# Mutating a nanobody against a TonB C-terminal domain-containing protein

The target is a TonB C-terminal domain-containing protein from Bacteroidota.

Target sequence: MKTASCLIICMLYLGFVHSYSQTNQQVTIQQEAQFPGGDQALIKYLYENMHWPEDIKGNVIDDQCMISLDVRADSMVENIVFLKKVGYGIDQQISELLKRKKFVPSIQNNIPVKMNIMLTIPIQYRKK

Starting nanobody, numbered sequentially along its chain: EVQLVESGGGLVQAGGSLRLSCVASGIGANLEFAAWYRQPPGNERDWVATILGDELYYADSVKGRFTVSRDNAKNTLYLQMNSLEPEDTATYYCWDAYNRIWGQGTLVTVSS

Predicted structure:
Amino acid sequence: MKTASCLIICMLYLGFVHSYSQTNQQVTIQQEAQFPGGDQALIKYLYENMHWPEDIKGNVIDDQCMISLDVRADSMVENIVFLKKVGYGIDQQISELLKRKKFVPSIQNNIPVKMNIMLTIPIQYRKK
Amino acid sequence: EVQLVESGGGLVQAGGSLRLSCVASGIGANLEFAAWYRQPPGNERDWVATILGDELYYADSVKGRFTVSRDNAKNTLYLQMNSLEPEDTATYYCWDAYNRIWGQGTLVTVSS
């Protein structure tokens, strides 16, 4: 073992050097923020609760909605920003439905914390 | 602290073109995941275009007329706006998806 390793353990992980030279904390994520039951449950929840548009171009929507949002440590959703919209009033409905649900918050170092997540929601609908 | 500064807005006649720039600065600044939004006078912000790495997405109202691109060396996001219409009049905002921040906006006015 190198003597620099022992001195670095004594000095590298002495609280002063470690505290001052590393501004970023190592984080162990035990749980990422998510919709309860995961992506399949999210898609089911949205599809069961949306009102599908009557006036679409053609007979089919085959698109995706992409959303950035924050899941607070208290499970509430905030700061919804769309990165891709589908239109037809679908985007607004999804936003409202997401706000009604408590999400599972991120757990980092055994503490619930606010976490941003990105959702990609397939929008597949065939006009009857 | 990451900051975004938009520029390139101004007055242009219908059918004209403008190129908007969004420069990101500060530690941790990057525009790999970013979007353009616009807020027409008296209206809500509305999504225009998004870049996610190599993927590009456009609102239907701007497809074929607007092009988003990025210059990583300059930490700059661009919005090339062609065939401008009066309905494109708005304040245009850059949004950084990673740092969750907005720029100050740049006003685009398209006269008929």

Every structure here is predicted, and every binding outcome is inferred from those structures rather than measured.

## Trial 1

How does the starting nanobody, the first incumbent, respond to T50K, L52R and Y57F in CDR2?

Prediction: The calculation disfavors the trio. Originally, the binder's T50 hydrogen-bonds to the backbone of target L83, while its L52 and Y57 rest against target M66. The variant has no reliable pose. Two long, positive side chains may suit this hydrophobic patch poorly, though no mutation is tested alone.

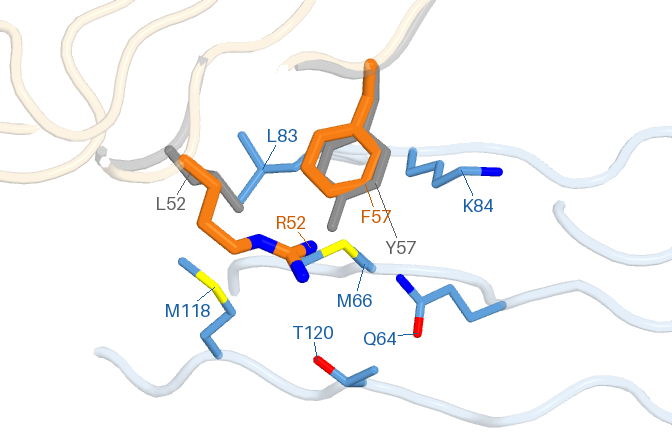
L52R and Y57F on the earlier pose near target M66, L83 and K84, with old side chains gray, new ones orange and target residues blue. These views use one predicted model apiece and draw its polar contacts as dashes; the text goes by what most predictions agree on, which may be fewer bonds.

## Trial 2

What does W95E in CDR3 do?

Prediction: It gives a predicted loss. The tryptophan lies against target V81 and L83, and with glutamate the binding geometry becomes uncertain. A carboxylate is probably a poor partner for these hydrocarbon side chains.

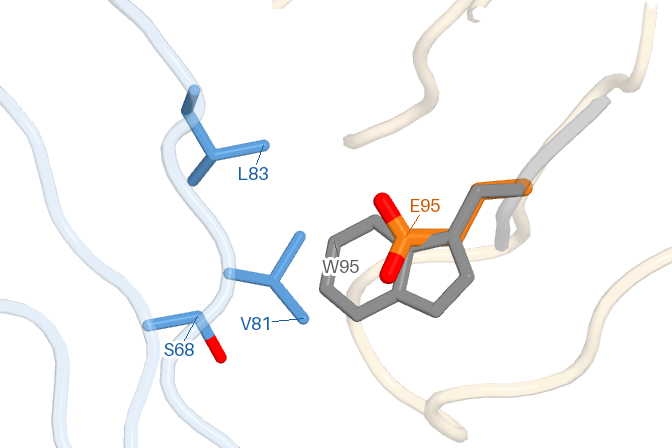
W95E on the earlier pose, beside target S68, V81 and L83.

## Trial 3

How do Y57N and R100N fare together?

Prediction: They come out behind in the prediction. Binder Y57 covers target M66 and K84, while binder R100 forms a salt bridge with target D70 and touches N116. Asparagines may be too short to replace those contacts, but the variant cannot be placed reliably.

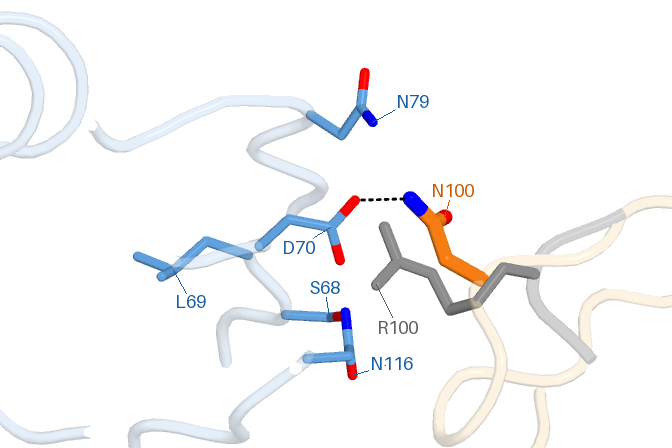
R100N near target D70, N79 and N116.

## Trial 4

What follows from Y57V alone?

Prediction: The mutation is disfavored by the calculation, and no clear pose emerges. Valine is hydrophobic, but probably lacks the reach that lets tyrosine span target M66 and K84.

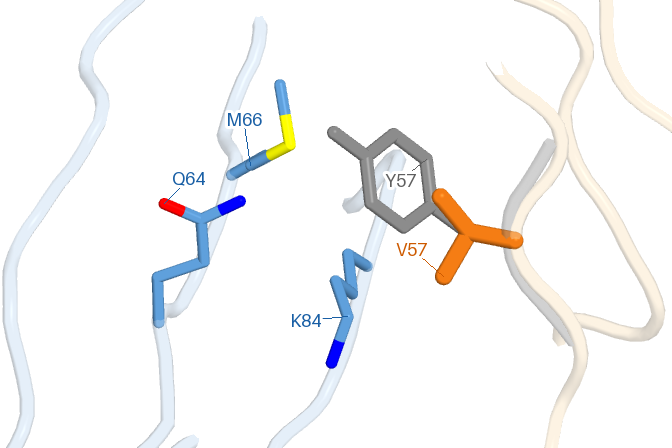
Y57V on the earlier pose, with target Q64, M66 and K84.

## Trial 5

How does T50M compare with the incumbent?

Prediction: The result is a predicted loss. Threonine both touches target L83 and hydrogen-bonds to its backbone. Methionine's contacts are uncertain, but it is longer and has no hydroxyl, so it may crowd the site while giving up the bond.

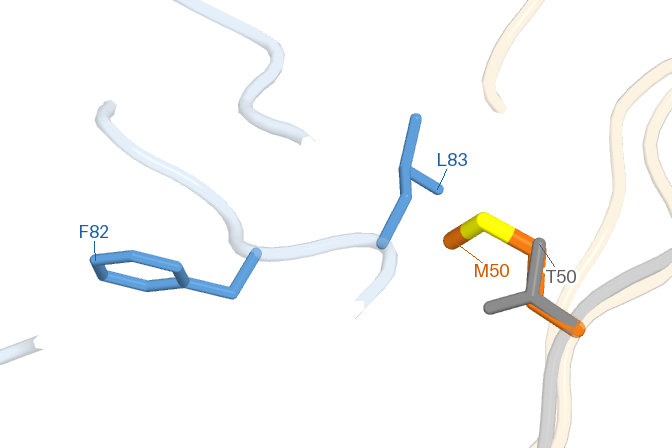
T50M on the earlier pose, beside target F82 and L83.

## Trial 6

What happens with R100N by itself?

Prediction: It falls behind in the prediction, even with binder Y57 intact. Neutral asparagine cannot keep arginine's salt bridge to target D70, though without a dependable pose it is unclear whether that is the cause.

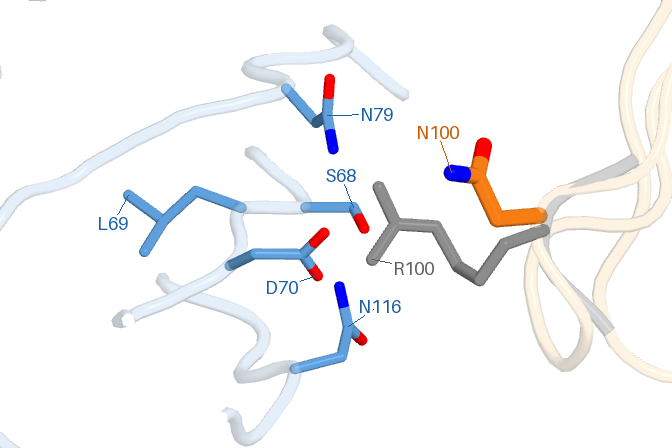
R100N on the earlier pose, near target D70 and N116.

## Trial 7

What is the effect of a larger ring, Y57W?

Prediction: The calculation disfavors it. Tyrosine's contacts with target M66 and K84 give way to an uncertain arrangement. Aromatic character alone seems insufficient, so tyrosine's size or hydroxyl may matter.

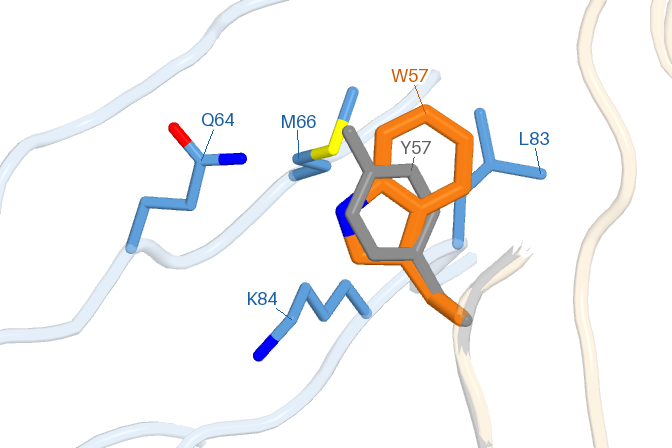
Y57W on the earlier pose, near target M66 and K84.

## Trial 8

How does the binder fare with T50D and L52E?

Prediction: This pair brings a predicted loss. The original residues touch target L83 and M66, and the acidic variant has no settled placement. Together with trial 1, this suggests that the patch tolerates neither charge well.

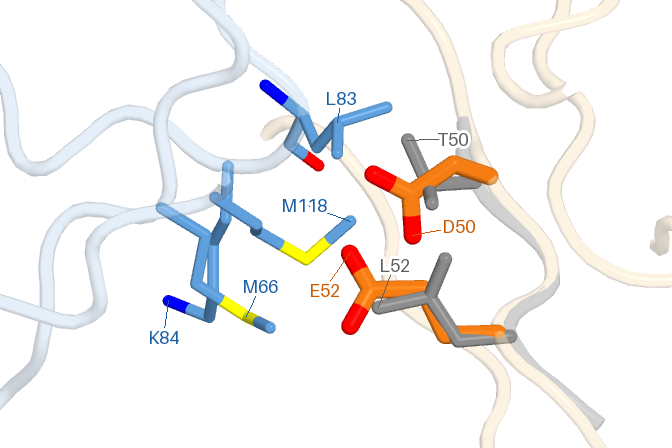
T50D and L52E on the earlier pose, near target M66 and L83.

## Trial 9

What does A35H in CDR1 change?

Prediction: The variant comes out behind in the prediction, leaving the starting design as incumbent. Alanine only grazes target L83. Histidine may be too bulky for the space, but there is no trustworthy pose to confirm it.

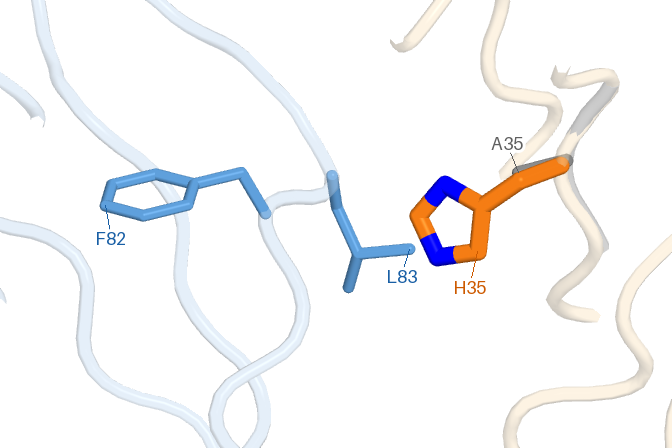
A35H on the earlier pose, beside target F82 and L83.

## Trial 10

Where does R100T stand against the incumbent?

Prediction: It is favored by the calculation and joins the incumbent. Threonine keeps the contact with target N116 and gives up the salt bridge to D70, which is therefore dispensable in the model. Since asparagine loses here, threonine's branched shape and methyl group may be what helps.

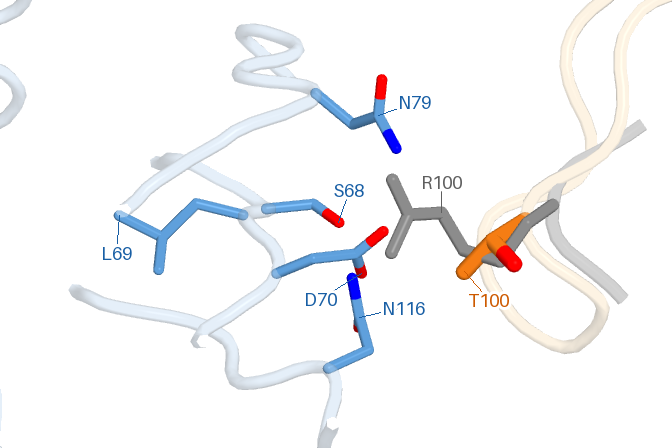
R100T near target D70, N79 and N116.

## Trial 11

With T100 in the binder, what do T50V and Y57Q do?

Prediction: They produce a large predicted loss, with no reliable pose. Valine resembles threonine in shape but lacks a hydroxyl for the backbone of target L83, and glutamine offers no ring to target M66 and K84. Either change, or both, could be responsible.

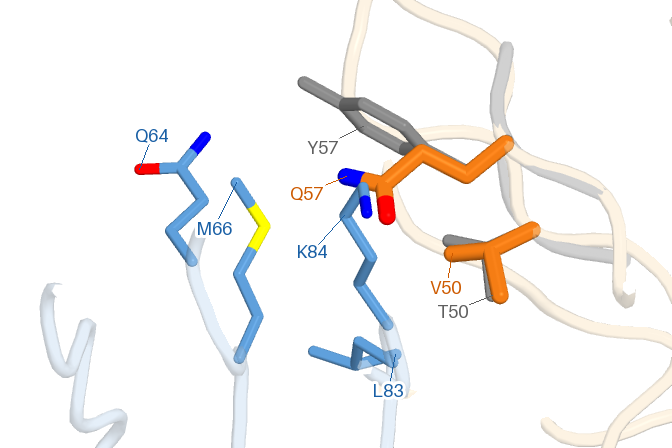
T50V and Y57Q on the earlier pose, near target M66, L83 and K84.

## Trial 12

What comes of combining L52F, Y57A and A97K?

Prediction: The combination is disfavored by the calculation. It enlarges one partner of target M66, strips the ring from another, and adds charge at binder position 97, which has no consistent target contact in the incumbent. The new contacts are unresolved. Losing tyrosine is a plausible cause, given trials 4 and 7, but is not isolated.

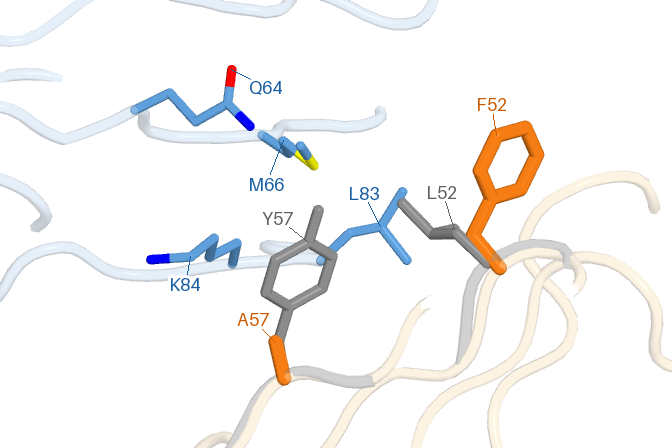
L52F and Y57A on the earlier pose, near target M66, L83 and K84.

## Trial 13

How does Y98E in CDR3 fare?

Prediction: It comes out far ahead in the prediction and is carried forward alongside R100T. Neither tyrosine nor glutamate touches the target consistently at this stage, so the contacts do not explain the gain.

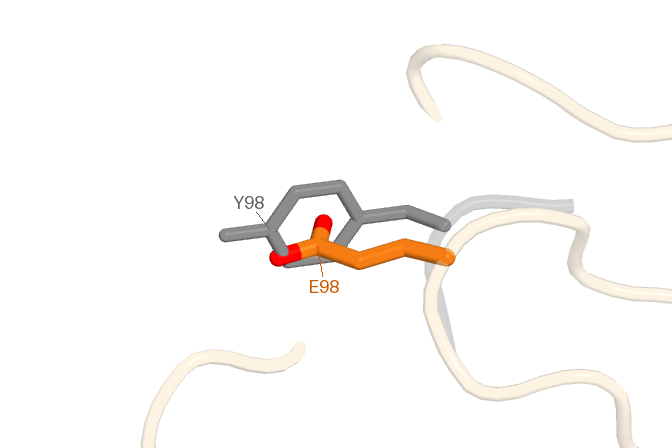
Y98E, with no target residue near enough to be drawn.

## Trial 14

What happens when L52F, D54G and W95F are made together?

Prediction: The calculation favors the set, and all three enter the incumbent. Where binder L52 touches only target M66, phenylalanine also reaches target Y13, L83 and M118. Binder F95 keeps tryptophan's contacts with target V81 and L83 but not S68. Position 54 makes no lasting contact before or after.

Elsewhere, binder F33 meets target M118, and binder A97 settles against target L83 and forms a backbone hydrogen bond to N116. Binder T100 stops packing against that asparagine. Broader hydrophobic coverage may explain the gain, though no single mutation can take the credit.

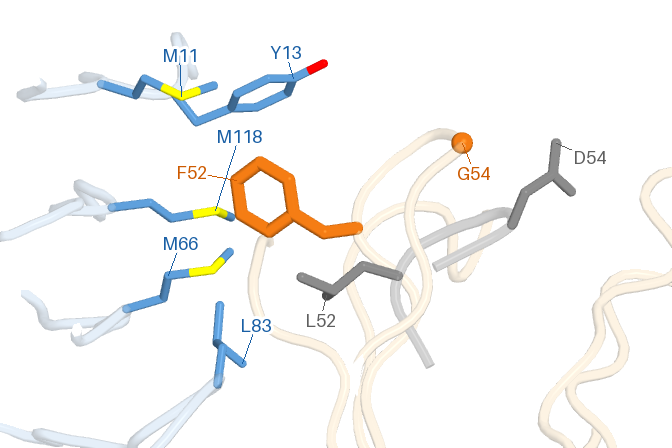
L52F and D54G with target Y13, M66, L83 and M118.

## Trial 15

How do F95L and T100I compare with the incumbent?

Prediction: They yield a predicted gain, and both are kept. In the incumbent's model, binder T100 hydrogen-bonds to target D70 and N116 and touches D70 and N79. Isoleucine instead lies against target L69, N79 and V81. Leucine at binder position 95 retains target V81 but lets go of L83.

Binder Y37 and W102 also lose contact with target V81, as does binder A97 with target M118. Isoleucine's nonpolar packing may outweigh these losses, but the two mutations are not tested separately.

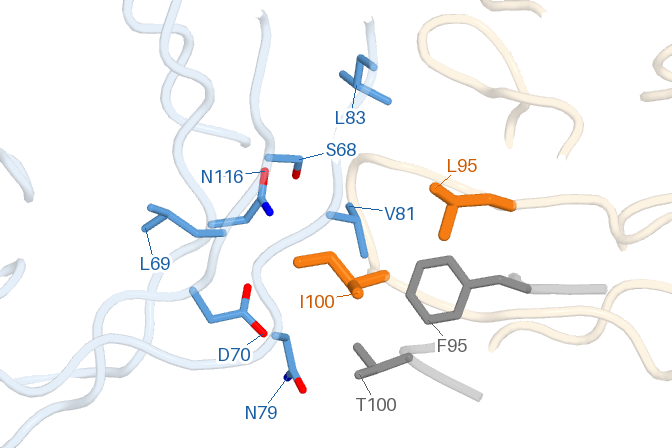
F95L and T100I with target L69, D70, N79, V81 and L83.

## Trial 16

What does F33D in CDR1 do?

Prediction: It is strongly disfavored by the calculation, so the incumbent stands. Phenylalanine rests on target M118, which aspartate hardly reaches. Binder E98, which by now touches M118, loses that contact too, and the backbone hydrogen bond to target N116 shifts from binder A97 to E98. Uncovering the methionine and placing a charge nearby probably accounts for the loss.

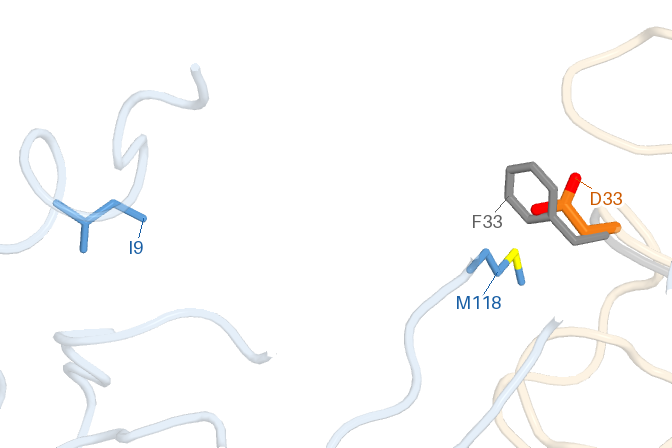
F33D with target I9 and M118.

## What this target wants from a binder

The best design overall comes from trial 15 and is far ahead of the start in the prediction. It carries L52F, D54G, W95L, Y98E and R100I, and its interface is modelled with confidence.

Final sequence: EVQLVESGGGLVQAGGSLRLSCVASGIGANLEFAAWYRQPPGNERDWVATIFGGELYYADSVKGRFTVSRDNAKNTLYLQMNSLEPEDTATYYCLDAENIIWGQGTLVTVSS

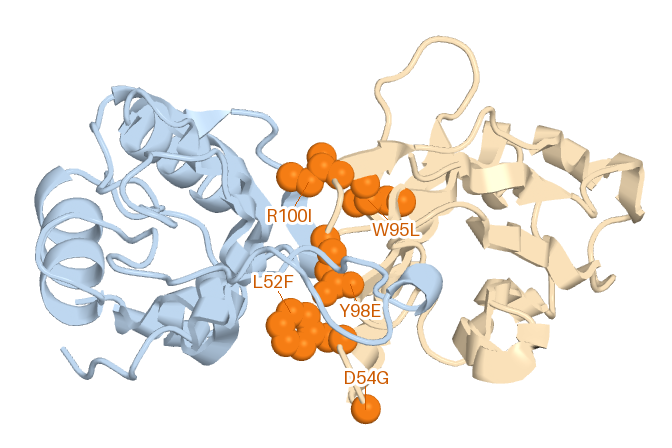
The final complex, with the target pale blue, the binder pale orange and side chains that differ from the start as orange spheres.

The predictions favor hydrophobic cover for the target's strands. Aromatic binder residues F33, F52 and Y57 between them cover target M66, L83, K84 and M118, while aliphatic L95 and I100 meet target V81. At binder position 100, branched threonine or isoleucine appears preferable to arginine or asparagine. Glutamate is strongly favored over tyrosine at 98, for unclear reasons.

The favored designs also keep polar anchors. Binder Y37 hydrogen-bonds to the backbone of target F82, binder W47 and T50 to that of L83, and binder D46 pairs with target K85. Of these, only T50 is tested by mutation. In the final design, the backbone of binder A97 also bonds to target S68 and N116.

The calculation disfavors every variant that replaces binder T50 or Y57, as well as histidine at 35 and the charged residues tried at 33, 95 and, in combination, 50 and 52. Overall, it favors keeping those anchors and offering nonpolar side chains to the target's hydrophobic patch.